Engineer: The target is an HMA domain-containing protein from a Nitrospirota bacterium, possibly just one domain of it: MAEIIIQIEGMECGHCAKEVSEALSGINGARKIRISLEKAFARIVFDESVTGADQMIGALDAIGFKAVLSDS

The starting binder is a nanobody: QVQLQESGGGLVQAGDSLRLSCTTSGSSFSLLDFGWFRQAPGEEREFGASINIGGNTDYADSVKGRFTISRDNAKNTVYLQMNSLKAEDTAVYYCAAYDQVSDSPNPGYDYWGQGTQVTVSS

Folding the sequences together gives this model.
Amino acid sequence: MAEIIIQIEGMECGHCAKEVSEALSGINGARKIRISLEKAFARIVFDESVTGADQMIGALDAIGFKAVLSDS
Amino acid sequence: QVQLQESGGGLVQAGDSLRLSCTTSGSSFSLLDFGWFRQAPGEEREFGASINIGGNTDYADSVKGRFTISRDNAKNTVYLQMNSLKAEDTAVYYCAAYDQVSDSPNPGYDYWGQGTQVTVSS
């Protein structure tokens, strides 16, 4: 299991946070997802043998949200 | 308001199977992540299994391969299928839930049921 934090541009309302929640939860291997609307980030615990940060960023991009890794 | 109610506990023999249910009352089932926890007498409550809104699951090593968590959004119900039960599975089993979208500093679960007793005799 691995854990990342991603910053999400444009996530400014509850509906946006719900869309992000659904997109991330649809990724096979994403286990725990915590979304802070106030701080505009998602914390994700995932199975790194199945998925990775690129798939999460790509899934958000596909629904119109630009995201970047916080630690870099 | 979210309220959780467990059912399906009871007394069984080692090697038996048992299925627990957790029914949600209130309006938000499809927006919640769920977990099952258990607490044996004199011990701290421990994680058993979890399922997110997308259906992805996680399990404690002690139950992996024997327990299966699932959810039925149409029935507002989360299940724990427990196979190959052992005496050490004896505990009160709790259903728990949290909203993925939260600014709370608490990383834990927000909603808890009252628990259902599971007793496995040897």

Where does it sit?

Analyst: Against a target helix carrying K18, S21, E22 and S25, and the neighboring strand from R31 to S36. The binder's CDR2 meets the helix and R31, while CDR3 follows the strand, pairing backbones with target I35. Numbering is sequential along each chain, not an antibody scheme. All structures and binding effects here are computed, not measured. Each round is compared with the reference, the best design so far.

Engineer: What does Y to E at position 98, in CDR3, do?

Analyst: It is predicted to destabilize the complex severely. The binder's Y98 rests against target R34. Glutamate might seem a natural partner for arginine, but no reliable pose emerges, suggesting that charge cannot replace the ring.

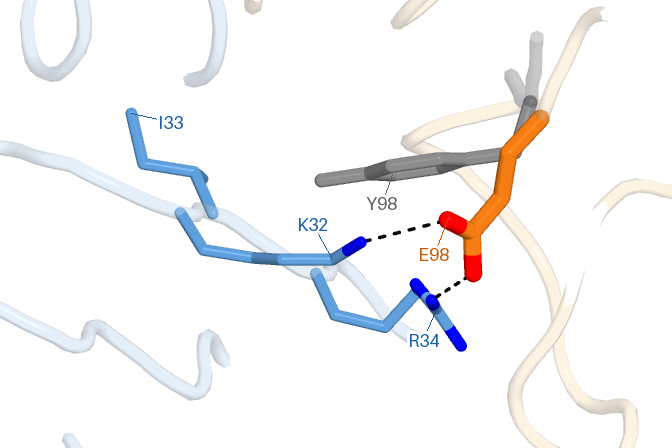
Y to E at position 98, with the old side chain gray, the new one orange, and target K32, I33 and R34 blue. In every panel, a dashed line is a polar contact in that particular model; the text counts only contacts that most of the models share.

Engineer: And Y to D at position 98?

Analyst: Again, a large predicted destabilization. The shorter acid also gives up the aromatic surface that meets target R34, and the binder's placement becomes uncertain.

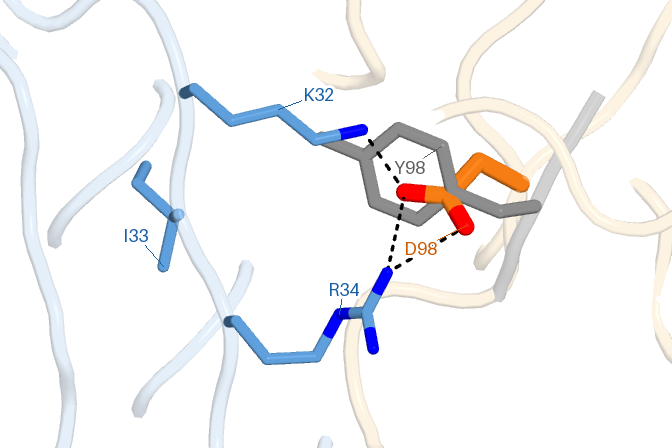
Y to D at position 98, beside target K32, I33 and R34.

Engineer: How about N to G at position 106, also in CDR3?

Analyst: Predicted stability stays about level. The asparagine only grazes target R34, whereas glycine hydrogen-bonds to it through the backbone. Binder P105 gains contact with target R34 and S36, but binder D103 loses its hydrogen bond to S36 and its contact with E38. The changes may cancel.

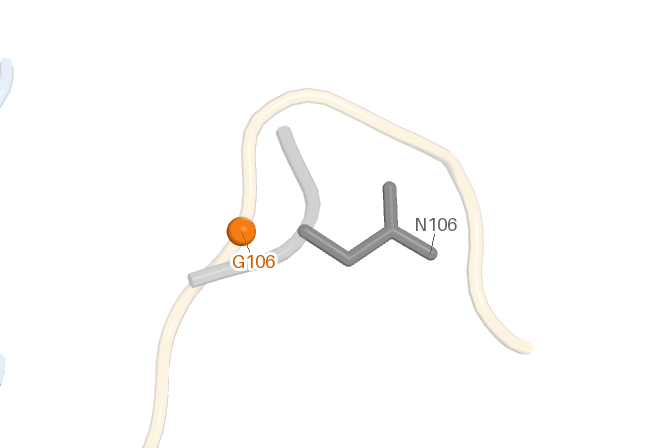
N to G at position 106, with the old binder overlaid on the new pose and no target residue near enough to draw.

Engineer: What about Y to A at position 98?

Analyst: This is predicted to destabilize the complex, though less than the acids, and leaves no trustworthy pose. Since a neutral replacement also suffers, losing the ring against target R34 probably matters in itself, with negative charge an added cost.

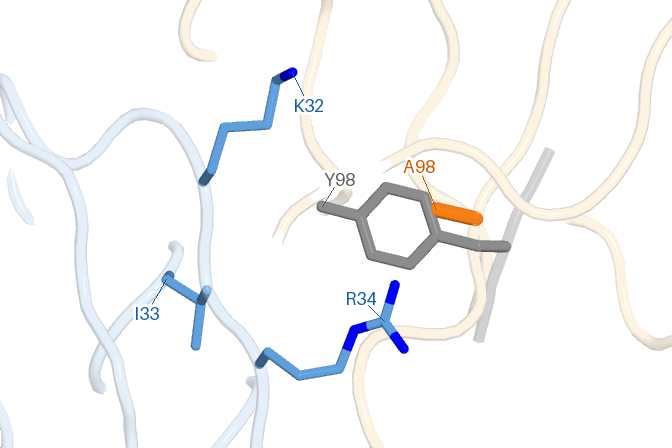
Y to A at position 98, near target K32, I33 and R34.

Engineer: In CDR2, what comes of D to Y at position 58?

Analyst: The complex is predicted to be about as stable as before. Tyrosine keeps the aspartate's contact with target R31 and also reaches M1. Elsewhere, binder N52 hydrogen-bonds to the target's S25 backbone and binder D110 forms a salt bridge with R34, without net benefit.

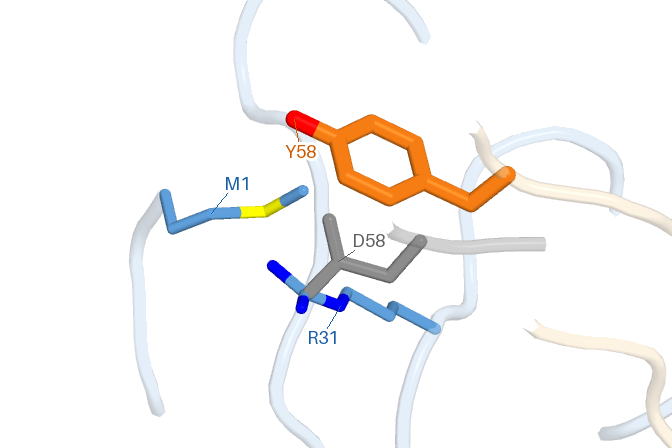
D to Y at position 58, with target M1 and R31.

Engineer: And D to V at position 33, in CDR1?

Analyst: The prediction is a less stable complex. Binder D33 hardly meets target I33, yet with valine the pose is no longer dependable. That faint contact doesn't explain the loss; perhaps the aspartate supports the binder's own loops.

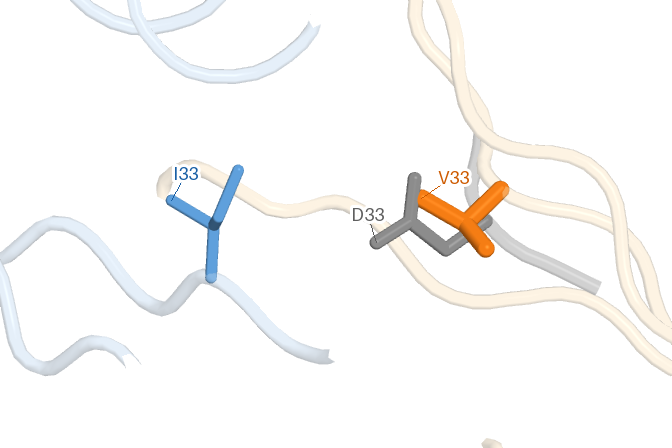
D to V at binder position 33, beside target I33.

Engineer: What about T to D at position 57, in CDR2?

Analyst: No real change in stability is predicted. The threonine's backbone hydrogen bond to target R31 gives way to a marginal contact, while binder D110 gains a salt bridge with target R34. The starting design remains the reference.

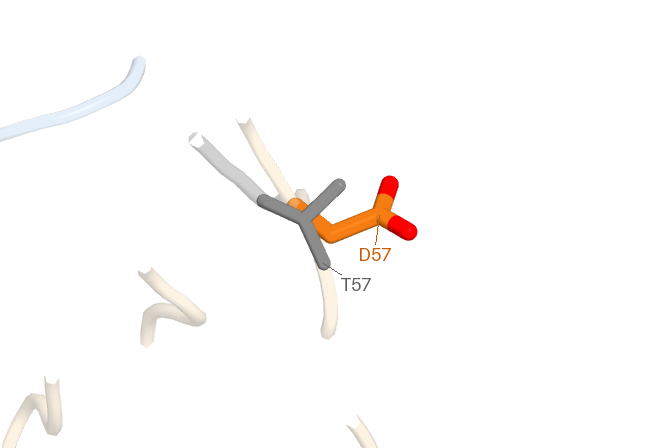
T to D at position 57, with no target residue close enough to show.

Engineer: What does P to L at position 107, in CDR3, do?

Analyst: It is predicted to stabilize the complex and becomes the reference. Proline's backbone hydrogen-bonds to target R34; leucine's bonds to K32 instead, and its side chain leans on R43. Freeing the backbone from proline's ring may let the loop settle differently. Binder Y98 gains contact with target I33, and binder D99 a backbone bond to R34. Binder N52 switches from the target's A30 backbone to S25, and binder V101 loses touch with I35.

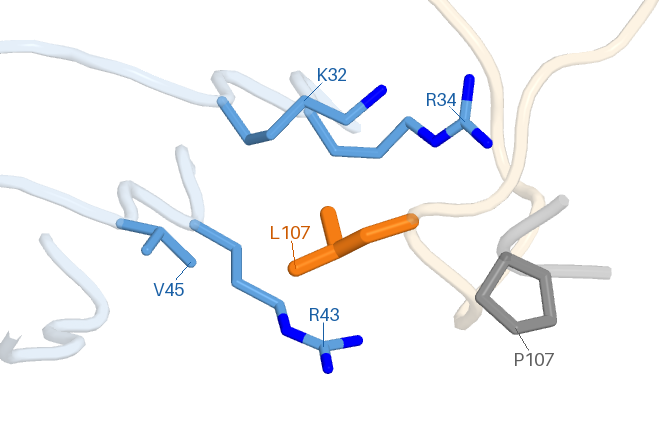
P to L at position 107, among target K32, R34, R43 and V45.

Engineer: This round pairs V to I at position 101 with D to E at position 103, both in CDR3. What happens?

Analyst: Together they are predicted to stabilize the complex, and both carry forward. Isoleucine extends valine's contact with target A17 to K18 and S21. Glutamate keeps the hydrogen bond to target S36, lies against S36 and E38, and bonds to the L37 and E38 backbone, although E38's like charge remains close. Longer reach may help, but neither substitution can be credited alone.

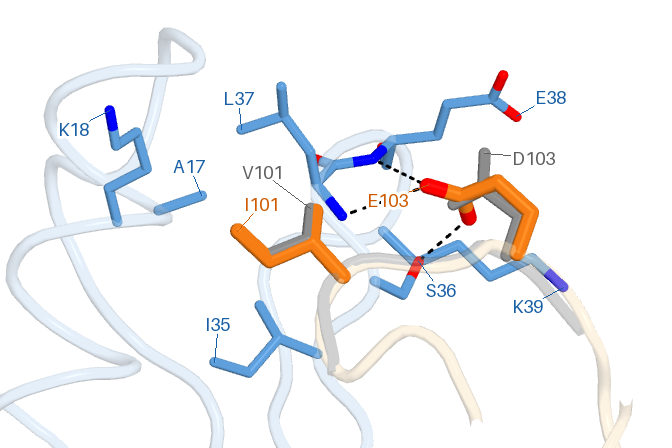
V to I at position 101 and D to E at position 103, with target A17, K18 and I35 through K39.

Engineer: And Y to F at position 98?

Analyst: A more stable complex is predicted, making this the reference. Tyrosine by now touches target K32 and hydrogen-bonds to the I33 backbone. Phenylalanine gives up that bond but lies along K32, I33 and R34. Taken with the acids and alanine, this suggests the ring is what counts, probably by covering the hydrocarbon parts of those residues.

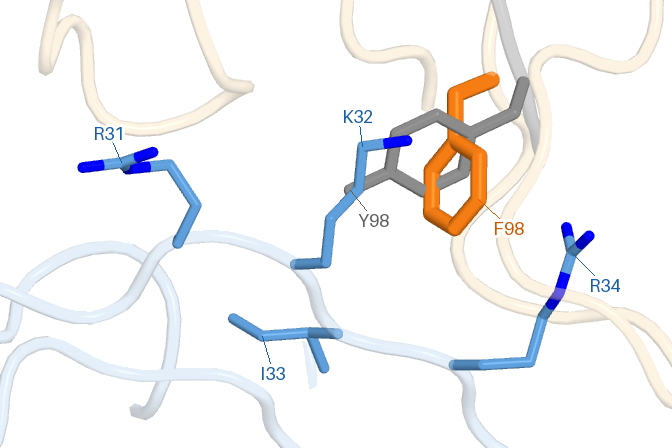
Y to F at position 98, alongside target R31, K32, I33 and R34.

Engineer: How does G to Y at position 54, in CDR2, fare?

Analyst: Predicted stability hardly moves. Glycine just brushes target S25, while tyrosine settles against S25 and G26. There is apparently room for bulk, but filling it this way earns nothing.

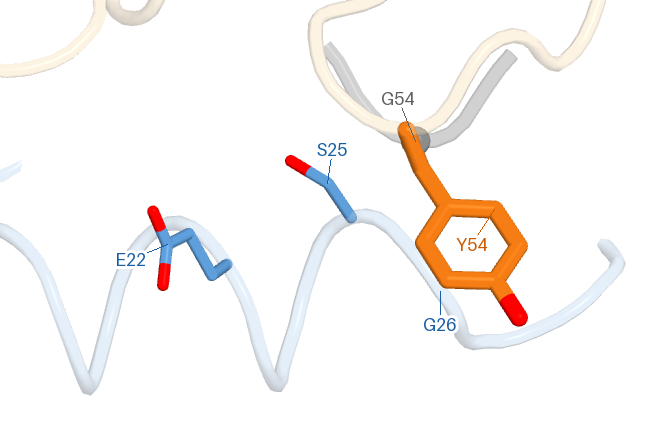
G to Y at position 54, near target E22, S25 and G26.

Engineer: What about P to E at position 105, in CDR3?

Analyst: The predicted effect is neutral. Proline's backbone hydrogen bond to target R43 is exchanged for a salt bridge with K39. Surface salt bridges compete with water, which may limit the return.

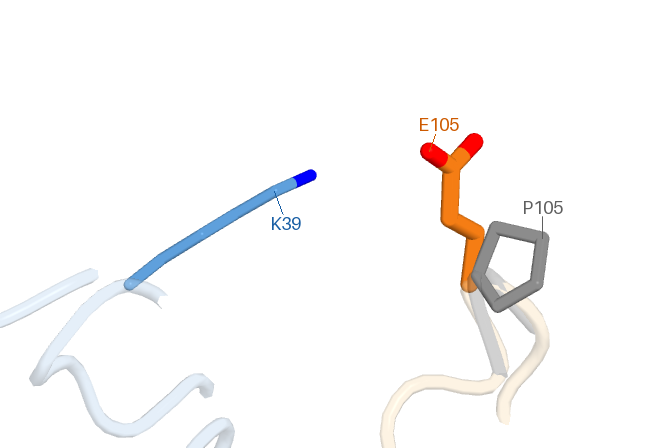
P to E at position 105, with target K39.

Engineer: And N to Y at position 56, in CDR2?

Analyst: It is predicted neither to stabilize nor to destabilize the complex. Asparagine hydrogen-bonds to the target's S25 backbone; tyrosine bonds to G26's instead and rests on both residues. The trade looks even, so asparagine stays.

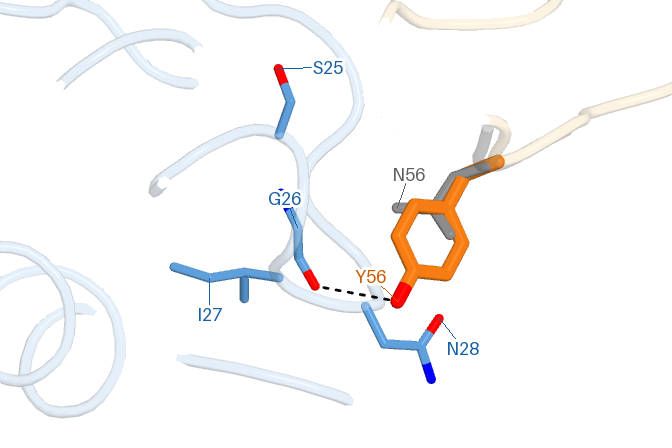
N to Y at position 56, beside target S25, G26, I27 and N28.

Engineer: What does D to Q at position 99, in CDR3, bring?

Analyst: A predicted stabilization, and a new reference. Both residues make the same backbone hydrogen bond to target R34, so the contacts don't explain the gain. Removing the charge might favor the loop's bound shape.

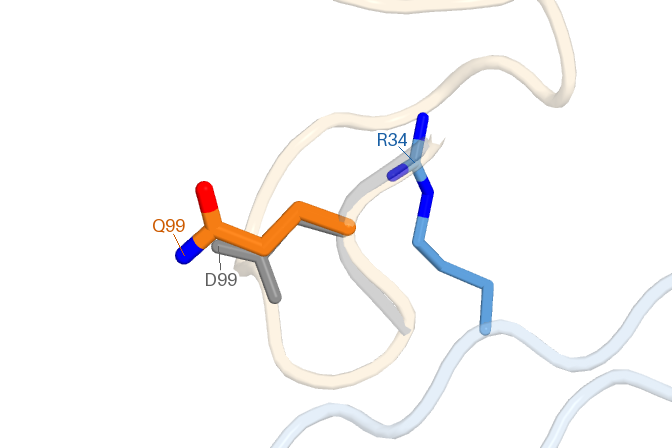
D to Q at position 99, with target R34.

Engineer: With Q99 in place, what about P to E at position 105?

Analyst: Once more, predicted stability is essentially unchanged. The backbone bond to target R43 goes, and this time glutamate scarcely reaches K39, so the earlier salt bridge seems unreliable.

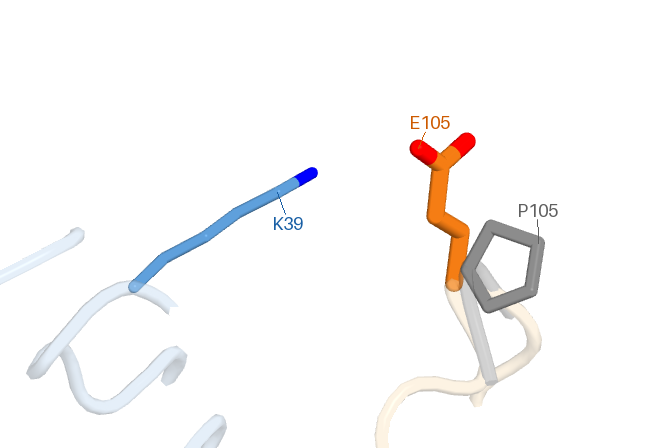
P to E at position 105, near target K39.

Engineer: This round combines G to R at position 54, Q to V at position 100 and L to W at position 107. How does it go?

Analyst: The combination is predicted to stabilize the complex and becomes the reference. Where glycine skimmed target S25, arginine lies along E22, S25 and G26 and hydrogen-bonds to E22's backbone. Valine loses glutamine's hydrogen bonds to target S21 and S25, but touches S21 and I33 and preserves the backbone pairing with I35.

Tryptophan keeps leucine's backbone bond to target K32 and contact with R43, spreads across E3, K32, I33, R34 and V45, and hydrogen-bonds to E3. A broad ring with a donor plausibly suits this sheet surface. Meanwhile, binder N56 loses a bond to the target's I27 backbone, and binder I101 loses contact with S21 and I35. No substitution's share of the gain is isolated.

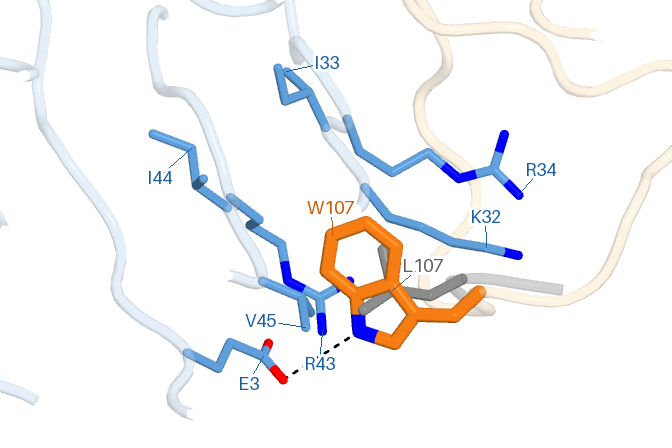
L to W at position 107, with target E3, K32, I33, R34, R43, I44 and V45.

Engineer: What about I to V at position 101?

Analyst: The complex is predicted to be similarly stable. Either side chain touches target A17, so the extra carbon seems dispensable in this setting. The reference keeps isoleucine.

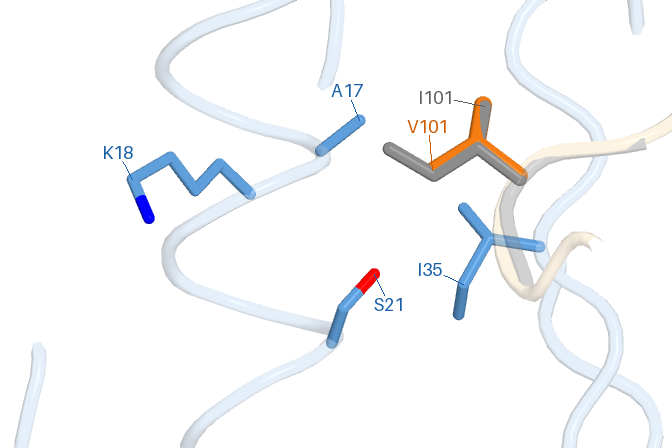
I to V at position 101, with target A17, K18, S21 and I35.

Engineer: And S to D at position 104, in CDR3?

Analyst: No appreciable shift in stability is predicted. Serine is at the fringe of target R34 and R43. Aspartate hydrogen-bonds to R34 through its backbone, but its charge finds no salt bridge.

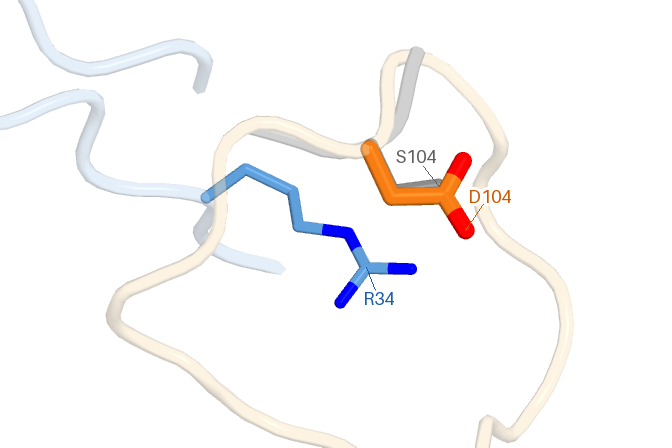
S to D at position 104, beside target R34.

Engineer: What does S to G at position 30, in CDR1, do?

Analyst: It leaves predicted stability much the same. Serine makes only glancing contact with target K18 and glycine has no persistent contact, so there is probably little to lose.

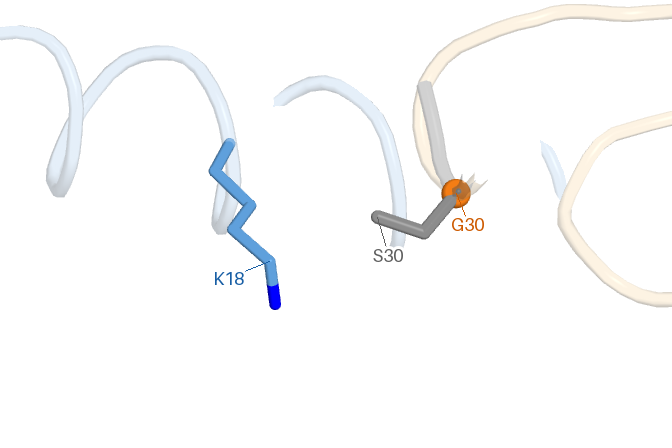
S to G at position 30, near target K18.

Engineer: Which design comes out best overall?

Analyst: The one carrying R54, F98, Q99, V100, I101, E103 and W107. Its complex is predicted to be far more stable than the starting one, with a confidently modelled interface: QVQLQESGGGLVQAGDSLRLSCTTSGSSFSLLDFGWFRQAPGEEREFGASINIRGNTDYADSVKGRFTISRDNAKNTVYLQMNSLKAEDTAVYYCAAFQVISESPNWGYDYWGQGTQVTVSS

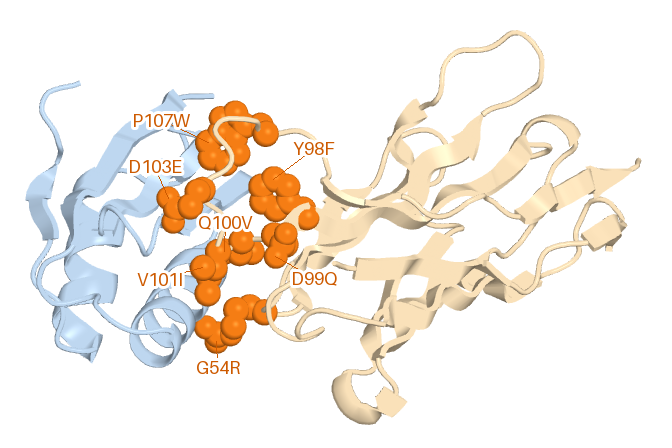
The whole final complex, with the target pale blue, the binder pale orange and side chains that differ from the start as orange spheres.

Engineer: So what does this target want from a binder?

Analyst: The predictions favor a CDR3 that follows the target's strand, with binder positions 100 and 102 pairing with the I35 backbone and surrounding backbone groups holding R34. They favor an aromatic ring at 98, phenylalanine over tyrosine, glutamine over aspartate at 99, and a large hydrophobic residue instead of proline at 107.

W107 on the sheet, V100 between helix and strand, and R54 along the helix are favored as a set. So is E103, near target S36 and E38, with I101, although valine later serves equally well against A17. Binder L31, I53, N52 and N56 also engage the helix, while D58 and D110 form salt bridges with target R31 and R34.

The predictions argue against acids or alanine at binder position 98 and valine at 33. They show no benefit from tyrosine at 54, 56 or 58, or acids at 57, 104 or 105. Despite its many basic residues, this site appears to prefer close-fitting side chains and backbone hydrogen bonds to added negative charge.